# Designing a minibinder against integration host factor subunit beta

The surface to be covered runs across the helices of integration host factor subunit beta and onto its strands, a largely hydrophobic stretch bordered by charged side chains. This betaproteobacterial target belongs to a family of DNA-bending proteins.

Target sequence: MTKSELIGRLAERYPQLVAKDAEFAVRTILDAMARTLAEGRRIEIRGFGSFSLSHRPPRIGRNPKSGERVLVPEKRVPHFKPGKELRERVDAAPRAD

Starting binder, 63 residues in three helices: NPEEDIGEDVEDIFLQVVEWAEEANGEGKSDSVQRVLRALLVIAESIPTEEAKRVARILREIL

Predicted structure:
């Protein structure tokens, strides 16, 4: 799913939410989440989950085209942990007997 | 720019989670979209910027 697709679905589902306002909402929230995480803070969203930064240590990787070894530097990577409510809905759907 | 790199990764993860929740929910699409909007509202209310406050006001009128 792309950002544009999400904006379109929100605007289609809620006609009172014009596409420009949906775009503003999505863009504003994503930018604020990035800023919050970059400052080293967590984001907890009741009913949805949480985002935090995870450290990826430096490692030796391989160039996928040449196969040559390359140094992959340390990277801070966002990590999402789904909350109990969201996780239970997902588990119930695929595993229902 | 580290903030921009984190932003791209956050966007990708957030959109994948939204798609994942919608796919798992199947026929409850109305409820899934509403759950996404409620999550966006919770995020907006937790962020102390004027833009986030404006987003929260917009979402409250819908929900």
């Amino acid at each position: 799913m792309t950002k544009s697709e999400l904006i379109g679905r929100l605007a289609e589902r809620y006609p009172q939410l014009v596409a420009k306002d949906a775009e503003f909402a999505v863009r504003t929230i994503l930018d604020a989440m990035a800023r919050t995480l970059a400052e080293g803070r967590r984001i907890e969203i009741r009913g949805f989950g949480s985002f935090s930064l995870s450290h990826r240590p430096p490692r030796i990787g391989r160039n996928p085209k040449s196969g040559e070894r390359v140094l992959v530097p340390e990277k801070r990577v966002p990590h999402f942990k789904p909350g109990k409510e969201l996780r239970e809905r997902v588990d119930a759907a695929p595993r229902a007997d | 720019n580290p903030e921009e790199d984190i932003g791209e990764d956050v966007e990708d993860i957030f959109l994948q989670v939204v798609e994942w929740a919608e796919e798992a929910n199947g026929e409850g699409k109305s409820d899934s979209v509403q759950r996404v909007l409620r999550a966006l509202l919770v995020i907006a209310e937790s962020i102390p910027t004027e833009e986030a406050k404006r987003v929260a006001r917009i979402l409250r009128e819908i929900l």

All structures and outcomes here are model predictions, untested by experiment. Each round applies swaps to the template, the best design so far. Binder residues go by position, while labels such as K3 always denote target residues.

## The first helix and the target's amino terminus

Round 1 swaps L to M at position 15, V to A at position 18 and E to Y at position 51. The leucine rests against M1, T2, K3 and L6, the valine against M1 and the glutamate against F24. Checked in silico, the set looks like a downgrade. No reliable binding arrangement emerges, though reshaping two neighbors of M1 may loosen the fit there.

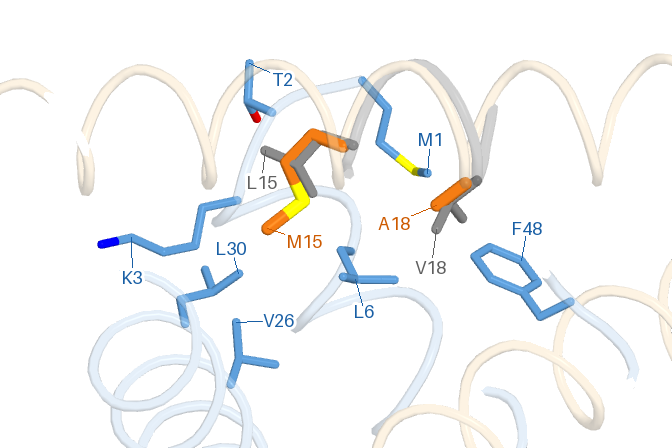
L to M at position 15 and V to A at position 18 near M1, K3 and L6, with old side chains gray, new ones orange and target residues blue, as in every close-up. Dashes in these pictures mark polar contacts in a single prediction; some don't hold up in repeat predictions, and the text doesn't count them.

Round 2 changes L to R at position 15 again beside L6, V to K at position 17 (on F48 and F80), E to S at position 19 (hydrogen-bonded to the M1 backbone) and L to E at position 37 (on L10 and Y14). Probably, these swaps leave the binder holding the target less tightly. The model cannot place it convincingly, perhaps because burying charges on greasy surfaces strips them of water.

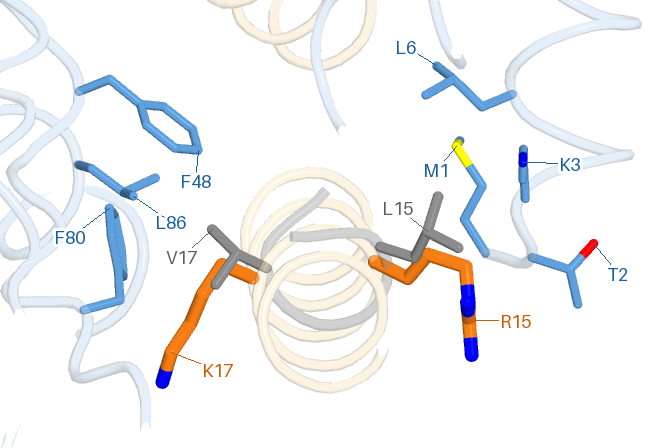
L to R at position 15 and V to K at position 17, with K3, L6, F48 and F80.

Round 3 makes E to R at position 22, R to K at position 35 and A to E at position 39. The first two form salt bridges with R9 and E85, respectively, and the alanine touches I45 and F48. This binder is predicted to engage the target less tightly than the template does. Its placement is uncertain; repulsion from R9 and an acid on a hydrophobic patch are both plausible costs.

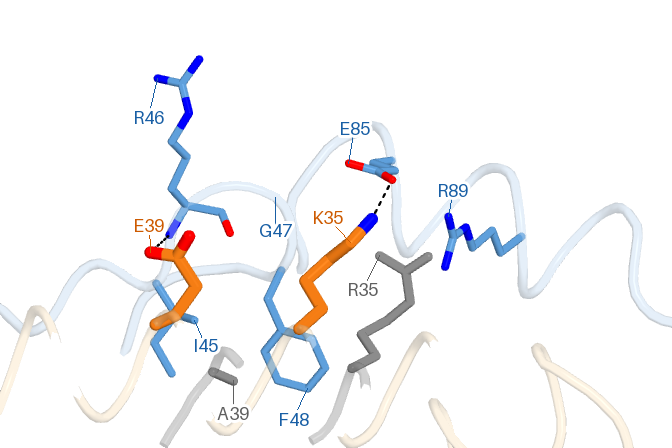
R to K at position 35 and A to E at position 39, with I45, F48, E85 and R89.

Round 4 combines F to Y at position 14 (on L30), L to V at position 15 (on the amino terminus), L to I at position 40 (on I29) and I to L at position 62 (on Y14, Q16 and L17). In silico, this looks like a step down, without a dependable complex. The swaps are conservative, but a buried hydroxyl or added beta-branching in a helix could still be costly.

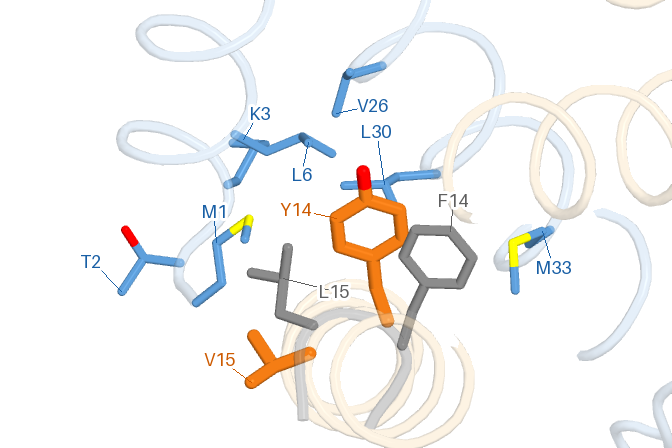
F to Y at position 14 and L to V at position 15, with K3, L6, L30 and M33.

Round 5 brings P to L at position 2, which grazes R76, L to E at position 15, beside K3 and L6, and I to V at position 58, on D21. The model suggests weaker binding and settles on no clear arrangement. Every replacement of leucine 15 so far has fared poorly, hinting that its shape matters, though none came alone.

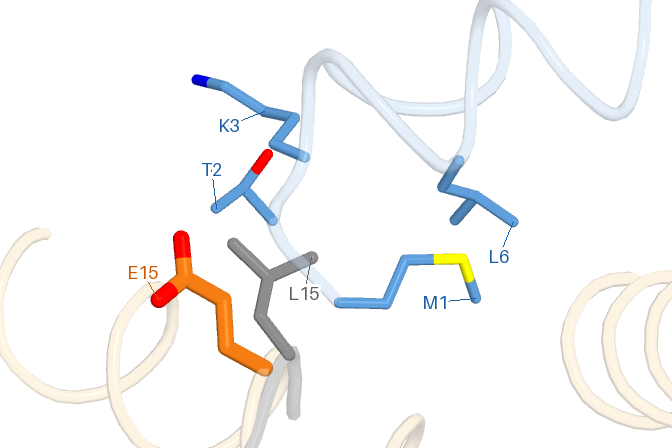
L to E at position 15, with M1, T2, K3 and L6.

## The strands and the rim of the interface

Round 6 swaps I to L at position 6, which contacts A34, A38 and L53, and V to A at position 55, which contacts F24, A25, T28 and I29. The resulting binder is expected to hold about as tightly as the template, which stays in place. Leucine loses A34 and alanine loses F24, while position 10 picks up A34. Small nonpolar adjustments seem tolerable here.

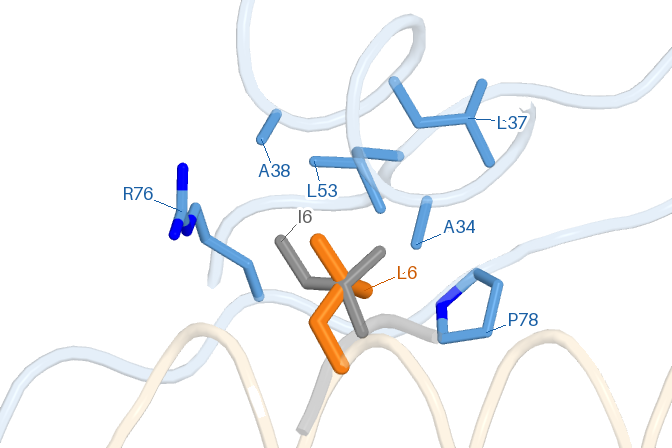
I to L at position 6, with A34, A38 and L53.

Round 7 tries E to R at position 11, which lies against K3 and L30, and N to R at position 25, which brushes R89. The computed verdict is a downgrade, with no trustworthy placement. Each swap puts positive charge near a positive target residue, so repulsion is a reasonable guess.

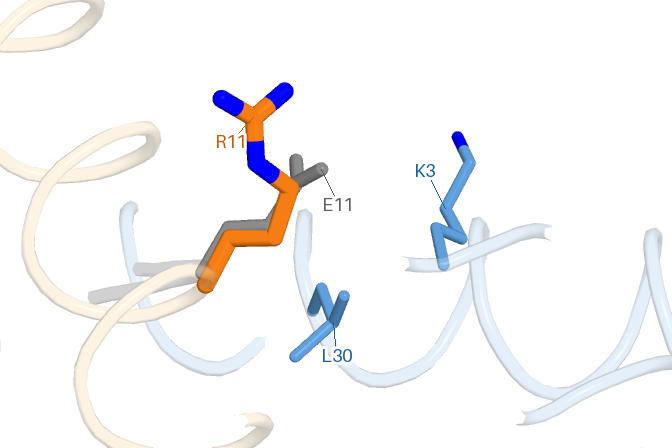
E to R at position 11, with K3 and L30.

Round 8 makes V to R at position 42, on I45, and I to T at position 47, on A32. Probably, the pair leaves the binder gripping more tightly, and it becomes the template. Arginine keeps I45, reaches R46 and hydrogen-bonds to its backbone, while threonine only skims A32. That added reach may outweigh the like charges, although the two swaps cannot be separated.

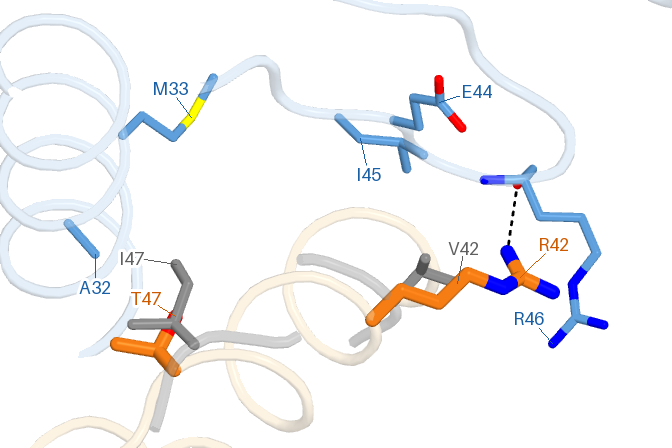
V to R at position 42 and I to T at position 47, with A32, I45 and R46.

Round 9 changes F to L at position 14, now nestled among L30, M33, F48 and F51; E to Q at position 22, paired with R9; and V to I at position 36, on L6. This binder is predicted to engage far less tightly than the template. No credible complex results; losing an aromatic ring and a salt bridge together could explain it.

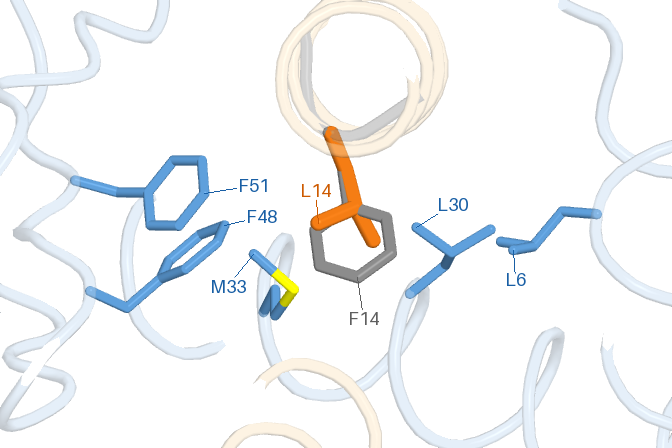
F to L at position 14, with L30, M33, F48 and F51.

Round 10 introduces D to R at position 9 (salt-bridged to K75 and touching P78), I to S at position 13 (on F51 and P78), S to P at position 30 (on R13) and L to A at position 37 (on Y14). Checked in silico, this looks like a large upgrade, and all four swaps enter the template. Arginine lies along K75 and P78 and hydrogen-bonds to the R76 backbone. Serine keeps P78, position 17 gains F51, alanine keeps Y14, and proline makes no lasting contact. The backbone bond may help and proline may stiffen its loop, but the contacts do not fully explain so large a gain.

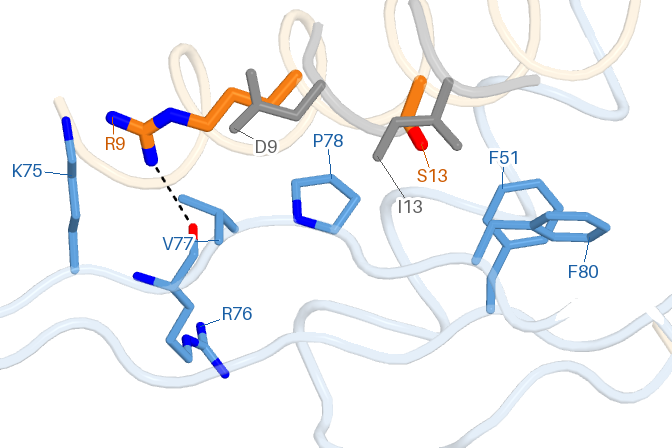
D to R at position 9 and I to S at position 13, with F51, K75, R76 and P78.

## The second helix and the loop before it

Round 11 swaps D to E at position 31, which has no regular partner, Q to E at position 34, which grazes R13 and Y14, and V to A at position 36, on L6. Probably, this leaves the binder less tightly bound. Position 31 gains a salt bridge with R89, but alanine nearly loses L6 and position 25 leaves R89. The new ion pair apparently cannot repay the lost packing.

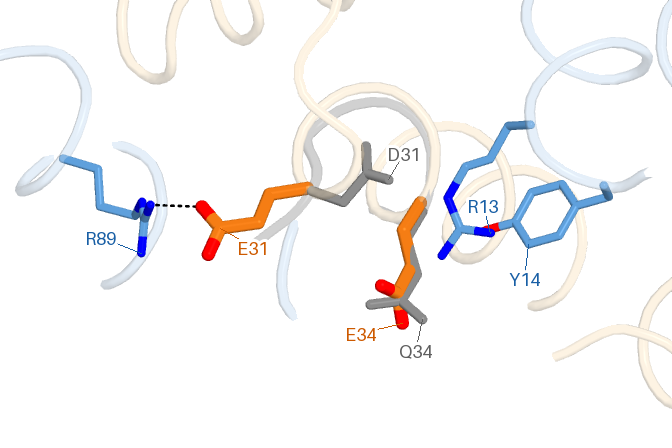
Q to E at position 34 and D to E at position 31, with R13, Y14 and R89.

Round 12 makes D to N at position 31, still unpartnered, and E to D at position 51, on F24. Predicted binding is about as tight as the template's, so neither swap is kept. Asparagine finds no partner and aspartate still meets F24, suggesting some latitude at both sites.

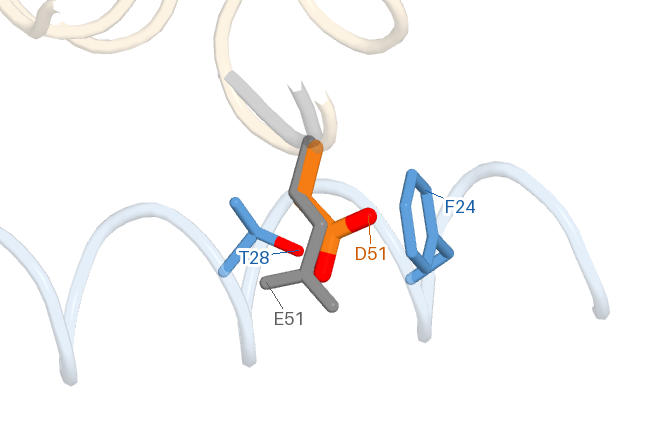
E to D at position 51, with F24 and T28.

Round 13 pairs Q to V at position 34, at the fringe of R13 and Y14, with A to W at position 39, on F48. In silico, the pair looks like a downgrade. Valine stays peripheral and tryptophan adds I45, but position 35 loses F48, position 6 loses A38 and position 25 loses R89. The large ring may be displacing the binder.

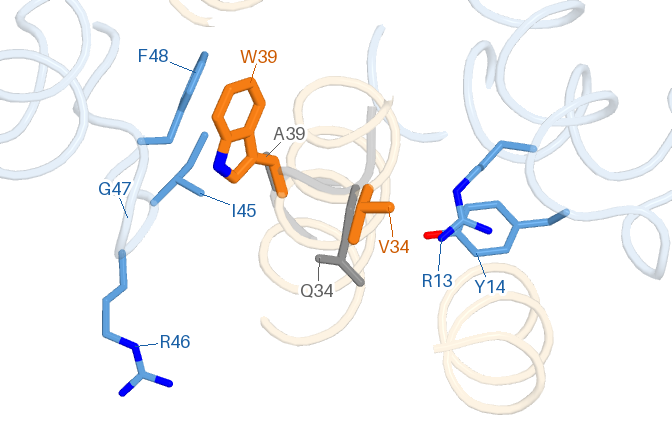
A to W at position 39 and Q to V at position 34, with R13, Y14, I45 and F48.

Round 14 changes L to F at position 40, on I29, and A to D at position 52, just within reach of T28. The model points to much weaker binding. Phenylalanine adds A25 and V26, and aspartate forms a salt bridge with R35, yet positions 6 and 10 lose A38 and A34. Crowding may shift the helices, so added contacts need not mean a better fit.

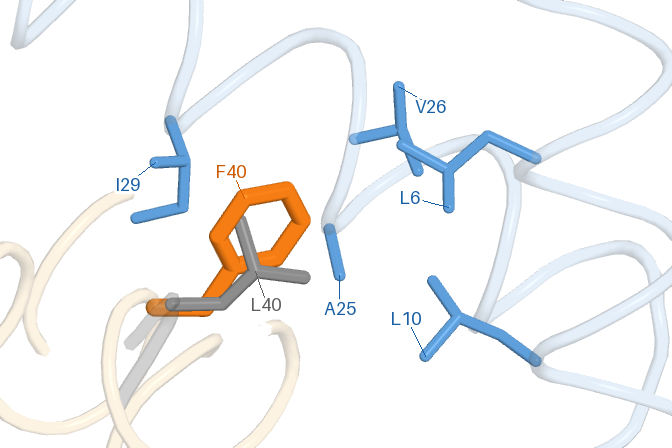
L to F at position 40, with A25, V26 and I29.

## Packing along the target's helices

Round 15 combines E to Y at position 11 (salt-bridged to K3), S to W at position 13 (on P78), L to R at position 15 (on T2, K3 and L6) and E to D at position 22 (salt-bridged to R9). This binder is expected to engage far less tightly than the template. It finds no convincing seat, plausibly because the swaps disturb both ion pairs while adding bulk and charge.

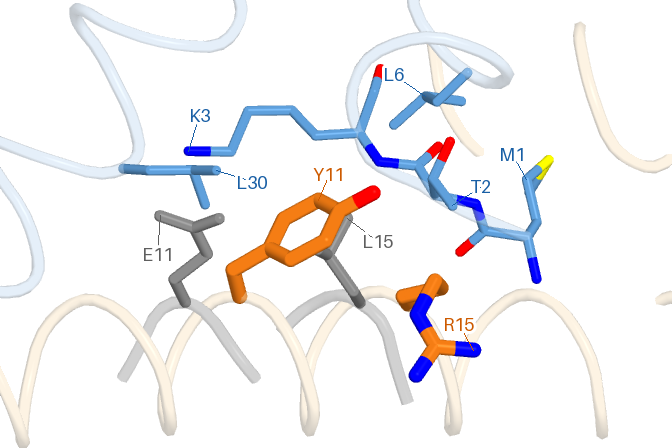
E to Y at position 11 and L to R at position 15, with K3, L6 and L30.

Round 16 brings W to M at position 20 (on P82, L86 and V90), Q to L at position 34 (skimming R13 and Y14) and V to F at position 55 (on F24, A25, T28 and I29). Checked in silico, it looks like a major downgrade, and the complex is unresolved. Methionine may not cover tryptophan's patch, and a site that accepts alanine may lack room for phenylalanine.

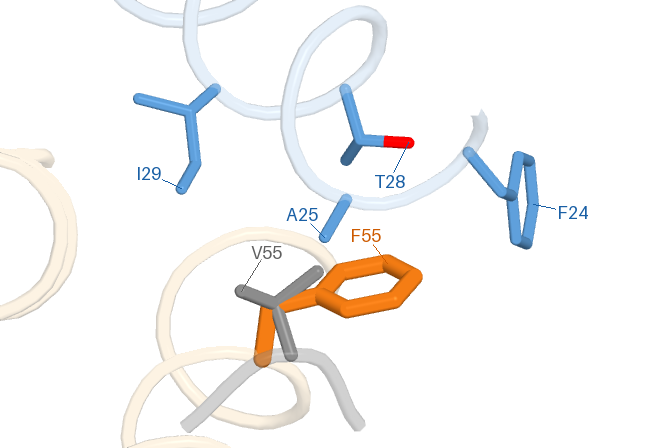
V to F at position 55, with F24, A25, T28 and I29.

Round 17 swaps F to I at position 14 (on L30, M33 and F51), A to L at position 44 (grazing I29), R to L at position 54 (on F24) and E to N at position 61 (grazing Q16). Probably, these leave the binder far less tightly bound. No dependable arrangement appears. Tyrosine, leucine and isoleucine at position 14 have each accompanied a decline, which suggests, without isolating it, a preference for phenylalanine.

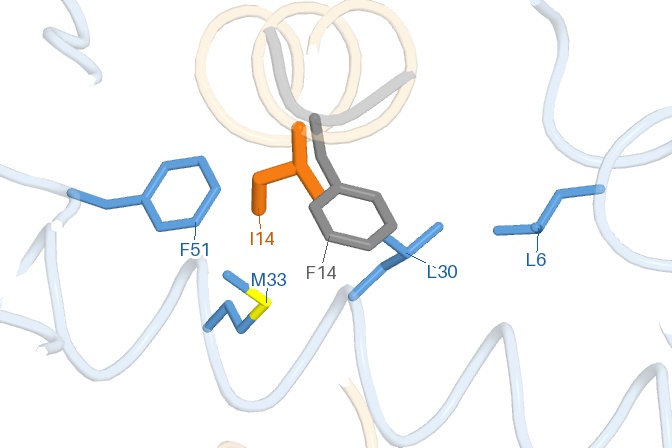
F to I at position 14, with L30, M33 and F51.

Round 18 makes E to R at position 23, which has no stable contact, V to A at position 33, on R9, L10 and R13, and A to V at position 39, on F48. This binder is predicted to engage more tightly than the template and replaces it. Arginine reaches V90 despite nearby R95, alanine keeps only R13, valine spans I45 and F48, and position 21 gains L86. Modest added packing may account for the gain, but no single swap can claim it.

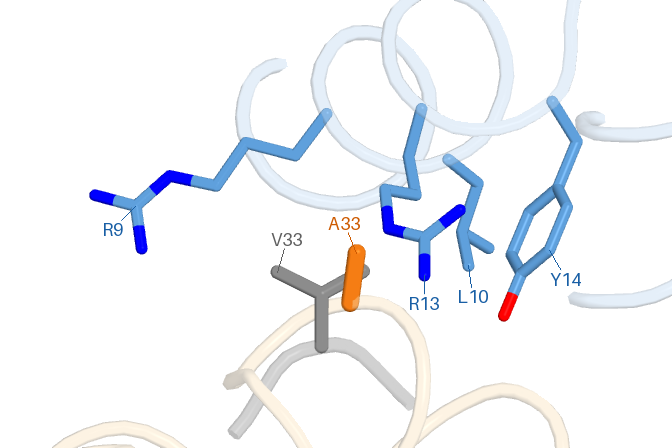
V to A at position 33, with R9, L10 and R13.

Round 19 tries I to V at position 6, loosely touching A34, A38, L53 and R76, and V to Y at position 39, on I45 and F48. In silico, this looks like a step down. Valine settles on L53 and tyrosine adds a hydrogen bond to R89, but position 24 loses R89, and glutamate 11 loses packing on K3 and nears the like-charged D31. As with tryptophan, a ring at position 39 may be too bulky.

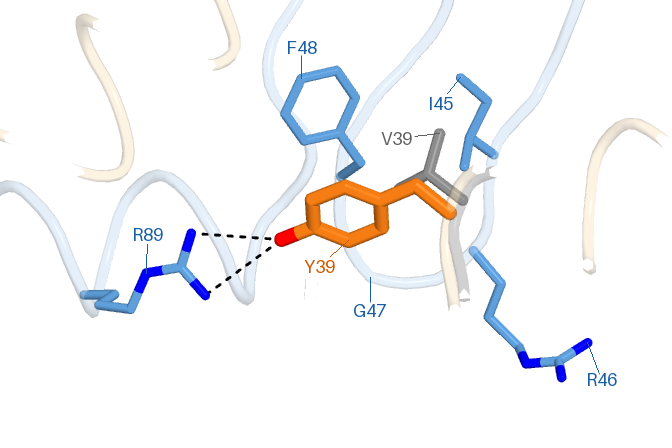
V to Y at position 39, with I45, F48 and R89.

## The whole interface

The best design comes from round 18 and also carries the swaps of rounds 8 and 10. Its interface is modelled with confidence, and it is predicted to bind far better than the start.

Final sequence: NPEEDIGERVEDSFLQVVEWAERANGEGKPDSAQRVARVLLRIAESTPTEEAKRVARILREIL

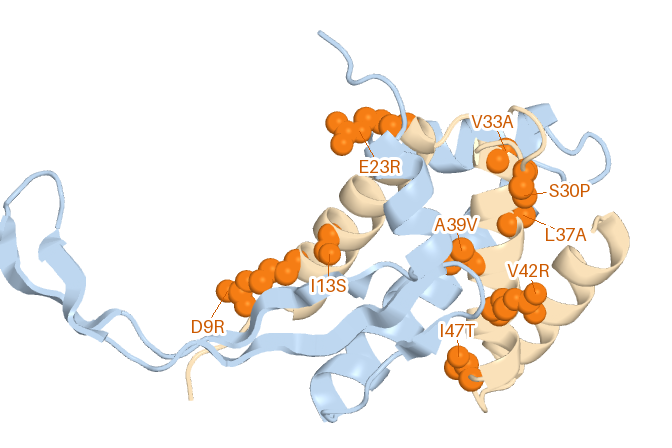
The final complex, with the target pale blue, the binder pale orange and side chains that differ from the start as orange spheres.

Because swaps always came in groups, preferences at single positions remain inferences. The predictions favor a hydrophobic face on the first helix: phenylalanine 14 against L30, M33 and F51, leucine 15 against the amino terminus, valine 17 against F48, F51 and F80, and tryptophan 20 against P82, L86 and V90. On the other helices they favor moderate aliphatic side chains: valine 36 on L6, valine 39 on I45 and F48, leucine 40 and isoleucine 43 on I29, and valine or alanine at position 55.

At the rim, they favor glutamates at positions 11 and 22, paired with K3 and R9. Arginines at positions 9, 23 and 42 appear acceptable even near positive charge, perhaps because their long side chains can pack or reach the target's backbone. The predictions argue against charges on the hydrophobic face, aromatic rings at positions 39, 40 and 55, and new polar contacts bought at the expense of existing packing.